The target was a DinB family protein from Actinomycetes. Its binding site lay mostly on helices, where the nonpolar residues L79, L80, A83, V128 and A129 sat among the charged D76, R82, E86, R112, E121 and E125. Loops contributed W103, R113 and R117.

Target sequence: MTDPVTPEPDTKDWTHVLQHGCAECGFDPAHEVGATGRWIRSALPRWDAVLQRPDATTRPAPEVWSPTEYAAHVVDVFLLFRARLELMVADDAPADGARFDDWDQDATALARRYWERDPAEVAHELTVAGTALADAFDAVPEDRWDRVGLRSNGSVFTTATFAAYLRHDVEHHLWDVAG

The binder was a nanobody of 126 residues, numbered sequentially along the chain rather than by an antibody scheme.

Starting sequence: EVQLLESGGGLVQAGDSLRLSCAASGRTLSLDAMGWFRQAPGKEREFVAAIILIGGTTYYADSVKGRFTISRDNAKNTVYLQMNSLKPEDTAIYYCAAAKFLDPGRYDDEDEYDYWGQGTQVTVSS

Computed backbone of the complex, before any changes:
Amino acid sequence: MTDPVTPEPDTKDWTHVLQHGCAECGFDPAHEVGATGRWIRSALPRWDAVLQRPDATTRPAPEVWSPTEYAAHVVDVFLLFRARLELMVADDAPADGARFDDWDQDATALARRYWERDPAEVAHELTVAGTALADAFDAVPEDRWDRVGLRSNGSVFTTATFAAYLRHDVEHHLWDVAG
Amino acid sequence: EVQLLESGGGLVQAGDSLRLSCAASGRTLSLDAMGWFRQAPGKEREFVAAIILIGGTTYYADSVKGRFTISRDNAKNTVYLQMNSLKPEDTAIYYCAAAKFLDPGRYDDEDEYDYWGQGTQVTVSS
Repeated sequence: MTDPVTPEPDTKDWTHVLQHGCAECGFDPAHEVGATGRWIRSALPRWDAVLQRPDATTRPAPEVWSPTEYAAHVVDVFLLFRARLELMVADDAPADGARFDDWDQDATALARRYWERDPAEVAHELTVAGTALADAFDAVPEDRWDRVGLRSNGSVFTTATFAAYLRHDVEHHLWDVAG
Repeated sequence: EVQLLESGGGLVQAGDSLRLSCAASGRTLSLDAMGWFRQAPGKEREFVAAIILIGGTTYYADSVKGRFTISRDNAKNTVYLQMNSLKPEDTAIYYCAAAKFLDPGRYDDEDEYDYWGQGTQVTVSS
């Protein structure tokens, strides 16, 4: 049995979009940080519509994920970002910043077999994980938007830039699937 | 449906090490977290350690910090508990648990975990 072709690894450091935007998906880094939860909730119906398409499990090319594979990735981004956000905004967060490891999204996609995922199941998971993350952003106290997160690859975030980084990842993948 | 199978328990002397394994099978592709709880004779089941499978964040009970390490095999649906410097107080049945969705702020609440193994006995003699 041969698994499908693994897409070429995305090795770009996407943190540049936080200052310059994204020419591909049109992401604008300016946003009100207090609106992050509302924005996440607005994205969920767009993903639901994508996952109801007849071709939701069809890769448009062998090396390009299907809409369902992209959605499964976004579920995992929601789970990852909720755990990281909690670390950053916790009462006992380290003064010099919460630390977290870089994430190998391609290895995760392989291990979790995104190509076998059921679109209805993934849509449910998006709603659960996305709503939980939106609620977590709504709960960020006003004085914790400057908390620091330190990714092991050297990237540095504040809670505010972390929120913008999340928004770009989700919006970019909606662009990938024409959602 | 997820099934969890623990292994690696046994009888050891104080100061020894053991490594427990938990293999998950079934509908494992949507699991968020896995962890370990333990129940000593006459006591309530208590949290030991947990790992968030995406990103690898770990949590430990204070009583095991520095002695126990939870880890996972990225290629498999298996988690491990490396138990060093074992004490007689570590004697318990150790249960593997898994969650489809774990609130990171409630990692030590057994009600957050949807699936449970049958347990493996660890006995530490003095």

In the starting complex, CDR1 made a salt bridge from R27 to target E121 and backbone hydrogen bonds from L29 and L31 to target R112. In CDR2, I54 rested against target D76, L80, W103 and R112. CDR3 set F101 and P104 against the helices and paired D103 with target R82.

All structures and binding changes described here were computed, not measured. Each mutant was made from, and compared with, the best design so far, called the parent sequence.

## Mutant 1: T28N

With T28N in CDR1, the complex was predicted to form about as readily as before. The threonine had made no lasting contact, whereas the asparagine hydrogen-bonded to target E121 and E125. However, binder L29 lost its backbone hydrogen bond to target R112 and its packing with R112 and R117. The gains and losses may have cancelled, and the parent sequence was retained.

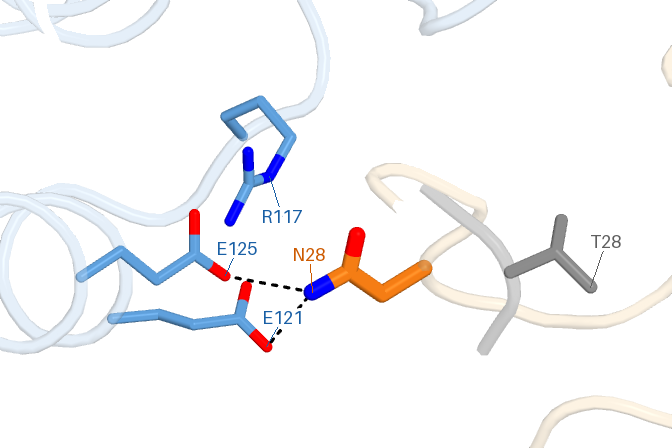
T28N near target R117, E121 and E125, with the old side chain in gray, the new one in orange and target residues in blue. Throughout, dashed lines are the polar contacts of just the one model drawn; the text counts only contacts that most of the models share.

## Mutant 2: D32Y and P104L

The predicted outcome of D32Y in CDR1 with P104L in CDR3 was a large loss of binding. Binder D32 had lain against target L79, and P104 against target R82, A83 and E86. The mutant could not be placed reliably, so its contacts were unknown. Both changes added bulk, and one removed proline's backbone constraint, but their effects could not be separated. Neither was kept.

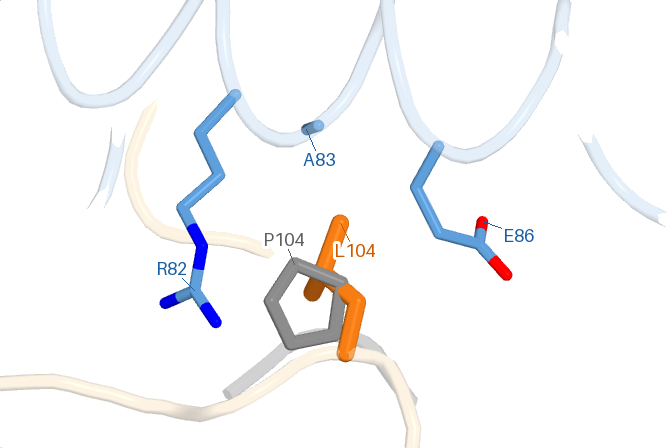
P104L overlaid on the parent's pose, beside target R82, A83 and E86.

## Mutant 3: S30Q and F101A

The variant carrying S30Q in CDR1 and F101A in CDR3 showed greatly reduced predicted binding. Binder S30 had only grazed target R112, R117 and E125, while F101 had nestled among target L79, R82, V128, A129 and A132. Again, no dependable structure emerged. Removing the aromatic ring plausibly cost nonpolar packing, although the longer glutamine could also have been responsible. The pair was discarded.

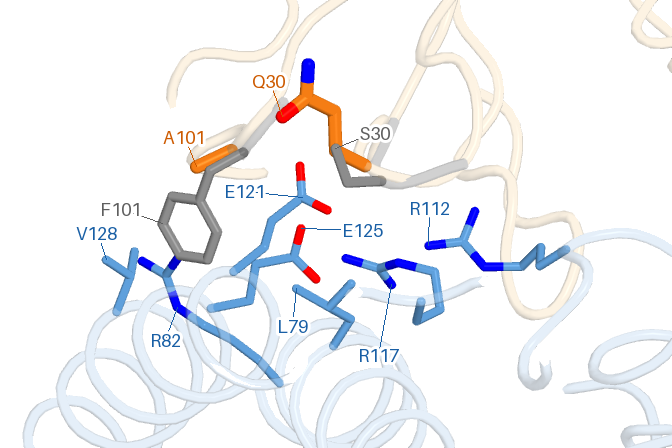
S30Q and F101A overlaid on the parent's pose, with target residues including L79, R82, R112 and V128.

## Mutant 4: T57R

When the binder underwent T57R in CDR2, its complex was expected to form far less readily. The threonine had brushed target L87, and the mutant had no trustworthy placement. A long, charged arginine may have been hard to accommodate beside that leucine. The threonine stayed.

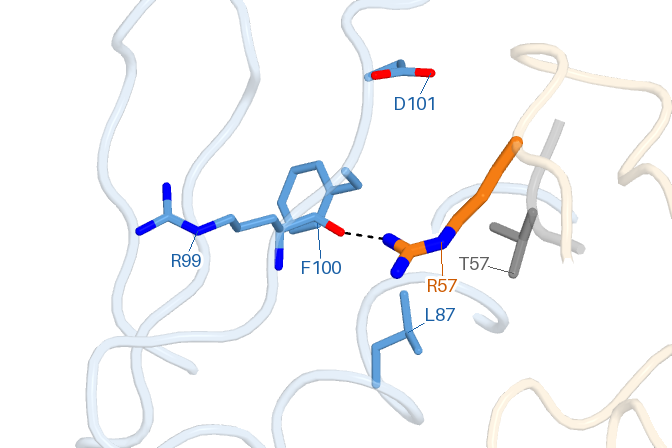
T57R with target L87, R99, F100 and D101.

## Mutant 5: L29V

The computed outcome of L29V in CDR1 was a gain in binding. The leucine had contacted target R112, R113 and R117. Valine kept the packing and backbone hydrogen bond with R112 but no longer reached the other arginines, so the contacts did not explain the gain. Its compact, branched side chain may have suited the loop's shape. This mutant became the parent sequence.

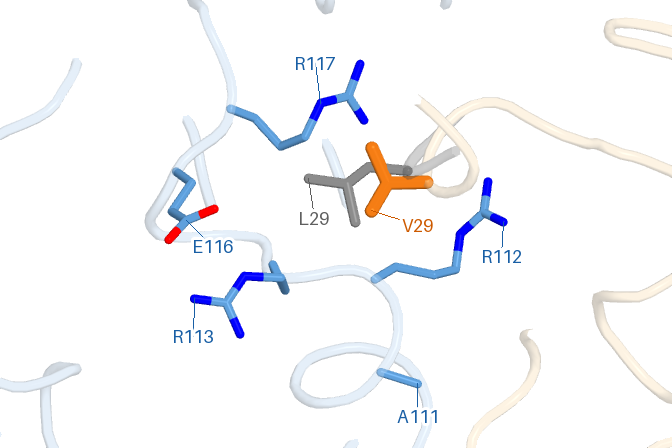
L29V beside target R112, R113 and R117.

## Mutant 6: E112A

The E112A variant, altered in the binder's CDR3, showed reduced binding in the model. Neither glutamate nor alanine made a persistent contact with the target. Elsewhere, binder R27 lost its salt bridge to target E121, and binder T57 and P104 lost their packing with target L87 and E86, respectively. The glutamate may therefore have supported the binding geometry indirectly, and it was left in place.

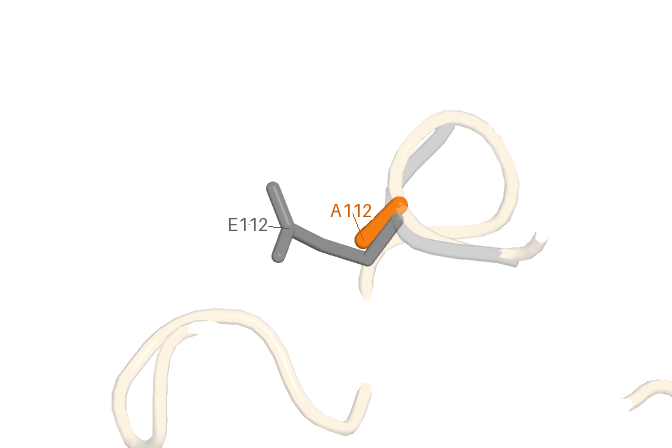
Binder E112A with the parent overlaid on the new pose and no target residue near enough to draw.

## Mutant 7: G55A and A99V

With G55A in CDR2 and A99V in CDR3, the complex was predicted to form more readily. Binder G55 had lightly touched target L80 and W103, and the alanine made similarly faint contact with L80 and A83. Binder position 99 had no regular target contact before or after, while V29 gained packing with target R117. Either change might have steadied its loop, but neither was tested alone. Both entered the parent sequence.

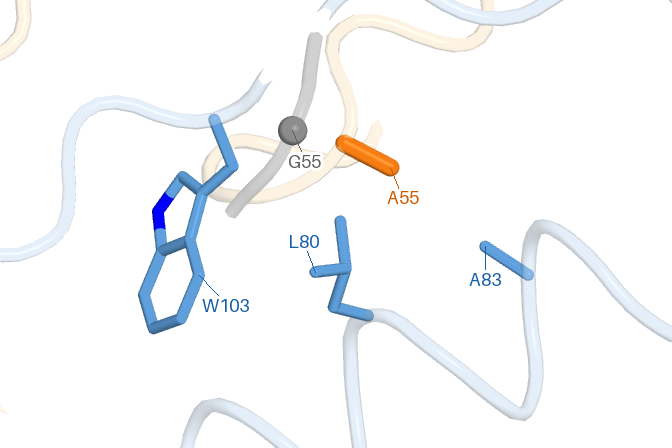
G55A near target L80, A83 and W103.

## Mutant 8: S30D

The expected outcome of S30D in CDR1 was a large loss of binding. In this parent, the serine donated a hydrogen bond to target E125. Aspartate formed a salt bridge with target R117 but brought its negative charge close to target E121 and E125. Other contacts were rearranged, with binder I54 leaving target L80 and R112 for T108. Repulsion and disturbed packing probably outweighed the new bridge, and the change was dropped.

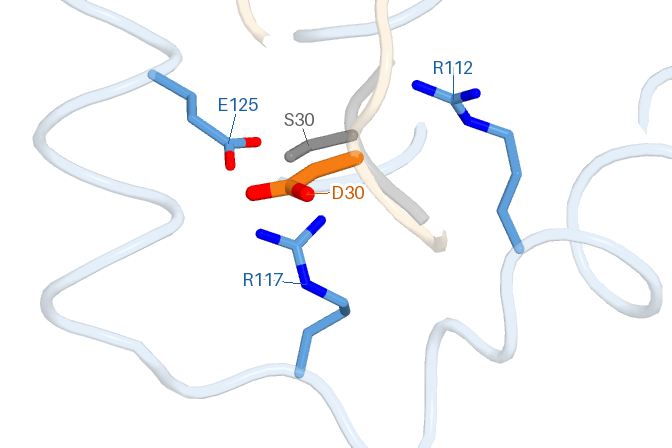
S30D among target R112, R117 and E125.

## Mutant 9: T28V and F101G

The variant with T28V in CDR1 and F101G in CDR3 showed much weaker computed binding. Binder position 28 had no stable contact as either residue. F101 had pressed against target L79, E125 and V128, whereas glycine only skimmed the last two. The binder shifted, losing hydrogen bonds from V29 and S30 and bringing its D32 near the like-charged target D76. Loss of the ring was the likelier cause, though it was not isolated. The parent sequence was unchanged.

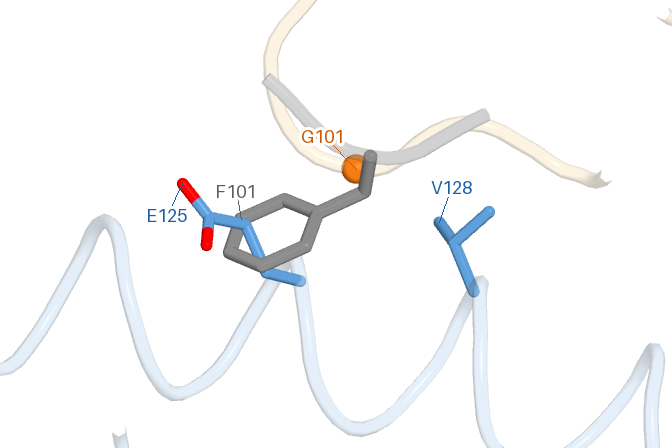
F101G near target E125 and V128, with the parent overlaid on the new pose.

## Mutant 10: T28N

When T28N was made in the parent carrying L29V, G55A and A99V, the complex was predicted to form more readily. Unlike the threonine, the asparagine hydrogen-bonded to target E125. Binder S30 switched its hydrogen bond from E125 to target R117 and settled against target R112, while the backbone of binder G26 bonded to target R113. Binder V29 gave up its bond to R112 and its contact with R117.

A change that had been neutral in the starting sequence thus helped here, perhaps because the intervening changes let CDR1 rearrange more favorably. It was carried forward.

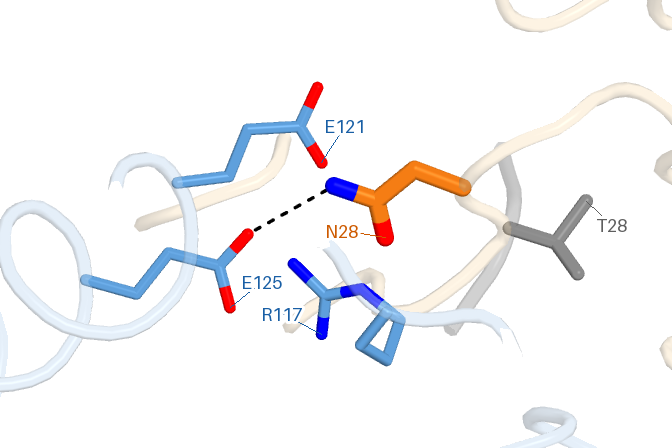
T28N near target R117, E121 and E125, with the parent overlaid on the new pose.

## Mutant 11: N28R and L53T

The modelled outcome of N28R in CDR1 with L53T in CDR2 was a large loss of binding. The arginine traded the hydrogen bond to target E125 for a salt bridge to E121. The threonine hydrogen-bonded to target R112, which the leucine had scarcely reached, and binder K100 paired with target E125. Yet binder G26 lost its bond to target R113, and I54 its packing with R112. The new polar contacts evidently did not compensate, and neither change was adopted.

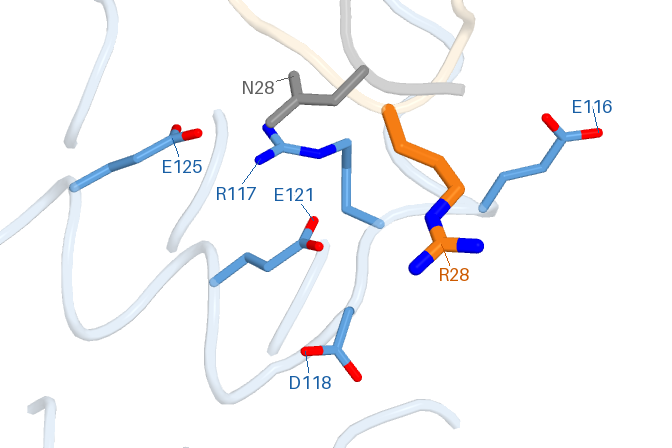
N28R near target R117, E121 and E125.

## Mutant 12: D32Y

The D32Y variant showed sharply reduced predicted binding. The aspartate had rested against target L79, but tyrosine found no lasting partner. The binder moved, breaking the hydrogen bonds from its G26, N28 and S30 and placing its R27 near the like-charged target R117. The ring was probably too large for this position, which could also account for the earlier result with P104L. The aspartate was retained.

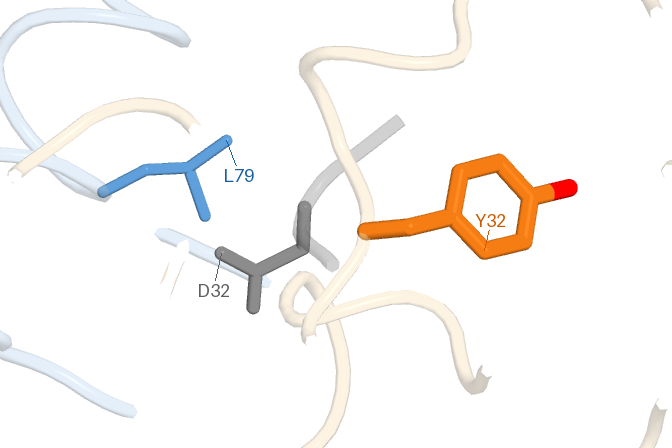
D32Y with target L79.

## Mutant 13: N28Q and F101A

With N28Q in CDR1 and F101A in CDR3, the complex was expected to form far less readily. Position 28 exchanged its hydrogen bond to target E125 for a backbone bond to R117. Alanine kept only a glancing contact with target V128, where the ring had engaged L79, E125, V128 and A129. Binder G26 also lost its bond to target R113. Every mutant lacking F101 had now fared badly, which suggested a need for the ring, although each carried a second change. The pair was set aside.

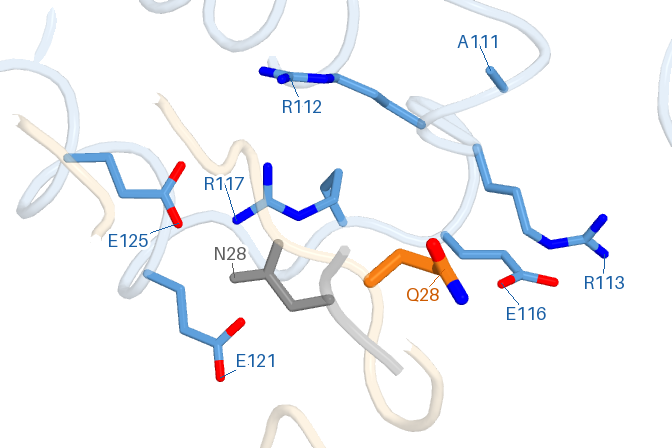
N28Q among target residues including R112, R113, R117 and E125.

## Mutant 14: G26E and S30W

The predicted outcome of G26E with S30W, both in CDR1, was a large loss of binding. Glutamate lost the backbone bond that glycine had made to target R113. Tryptophan spread across target V75, L79, R112 and E125, but gave up the serine's hydrogen bond to R117. The links from binder R27 to target E121 and from N28 to E125 also disappeared. Either change could have disrupted this polar network, and both were rejected.

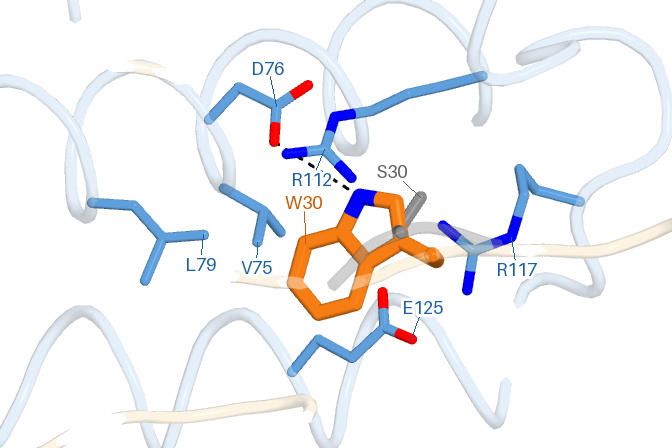
S30W among target residues including V75, L79, R112 and E125.

## Mutant 15: L102F

The L102F variant, altered in CDR3, showed reduced computed binding. Both side chains made only marginal contact with target R82. Binder K100 gained a salt bridge to target E125, but F101 lost its packing with target L79, P104 its packing with R82, and G26 its bond to R113. The larger ring may have displaced its neighbors, and leucine was kept.

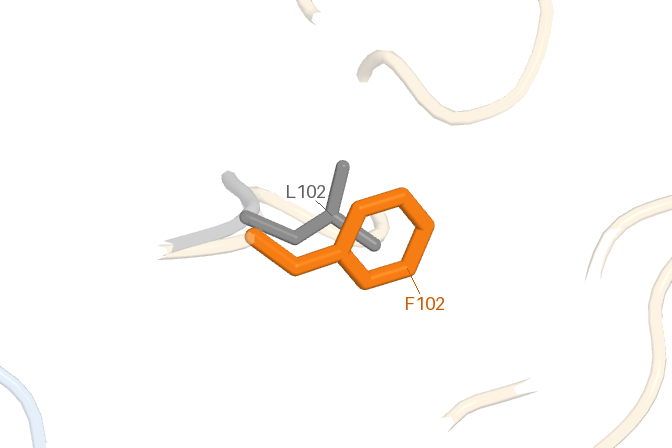
L102F, with no target residue near enough to draw.

## The resulting design

The best design was mutant 10, which carried T28N, L29V, G55A and A99V. Its interface was modelled with confidence, and its predicted binding was far better than that of the starting sequence.

Final sequence: EVQLLESGGGLVQAGDSLRLSCAASGRNVSLDAMGWFRQAPGKEREFVAAIILIAGTTYYADSVKGRFTISRDNAKNTVYLQMNSLKPEDTAIYYCAAVKFLDPGRYDDEDEYDYWGQGTQVTVSS

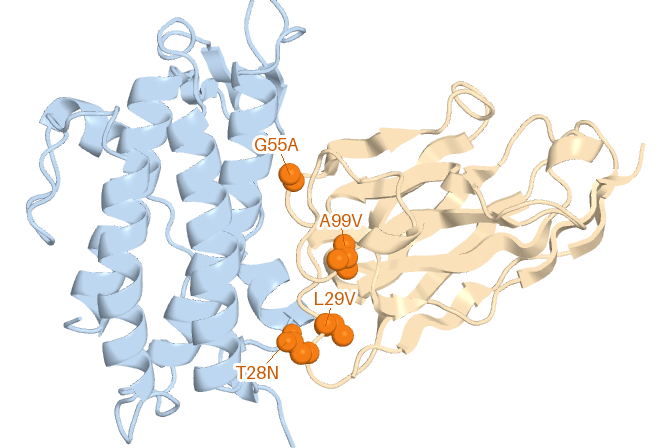
The final complex, with the target in pale blue, the binder in pale orange and the changed side chains as orange spheres.

The predictions favored a CDR1 that met the target's mixed charges through backbone bonds and mostly small side chains. Binder G26, R27 and L31 bonded through their backbones to target R113 or R112, and R27 bridged to E121. The neutral, polar N28 and S30 reached target E125 and R117, with a compact valine between them, while framework N77 bonded to the backbone of target A111.

Packing came from an aromatic F101 against target L79, E125, V128 and A129, a branched I54 against D76, L80, W103 and R112, a short D32 beside L79, and P104 against R82 and E86. Binder A55 and V99 were favored as a pair.

The predictions disfavored a negative charge at binder position 30, bulkier residues at 32, 57 and 102, and removal of binder E112. With less certainty, they also argued against enlarging S30 or shrinking F101. New salt bridges did not rescue mutants that disturbed the existing contacts.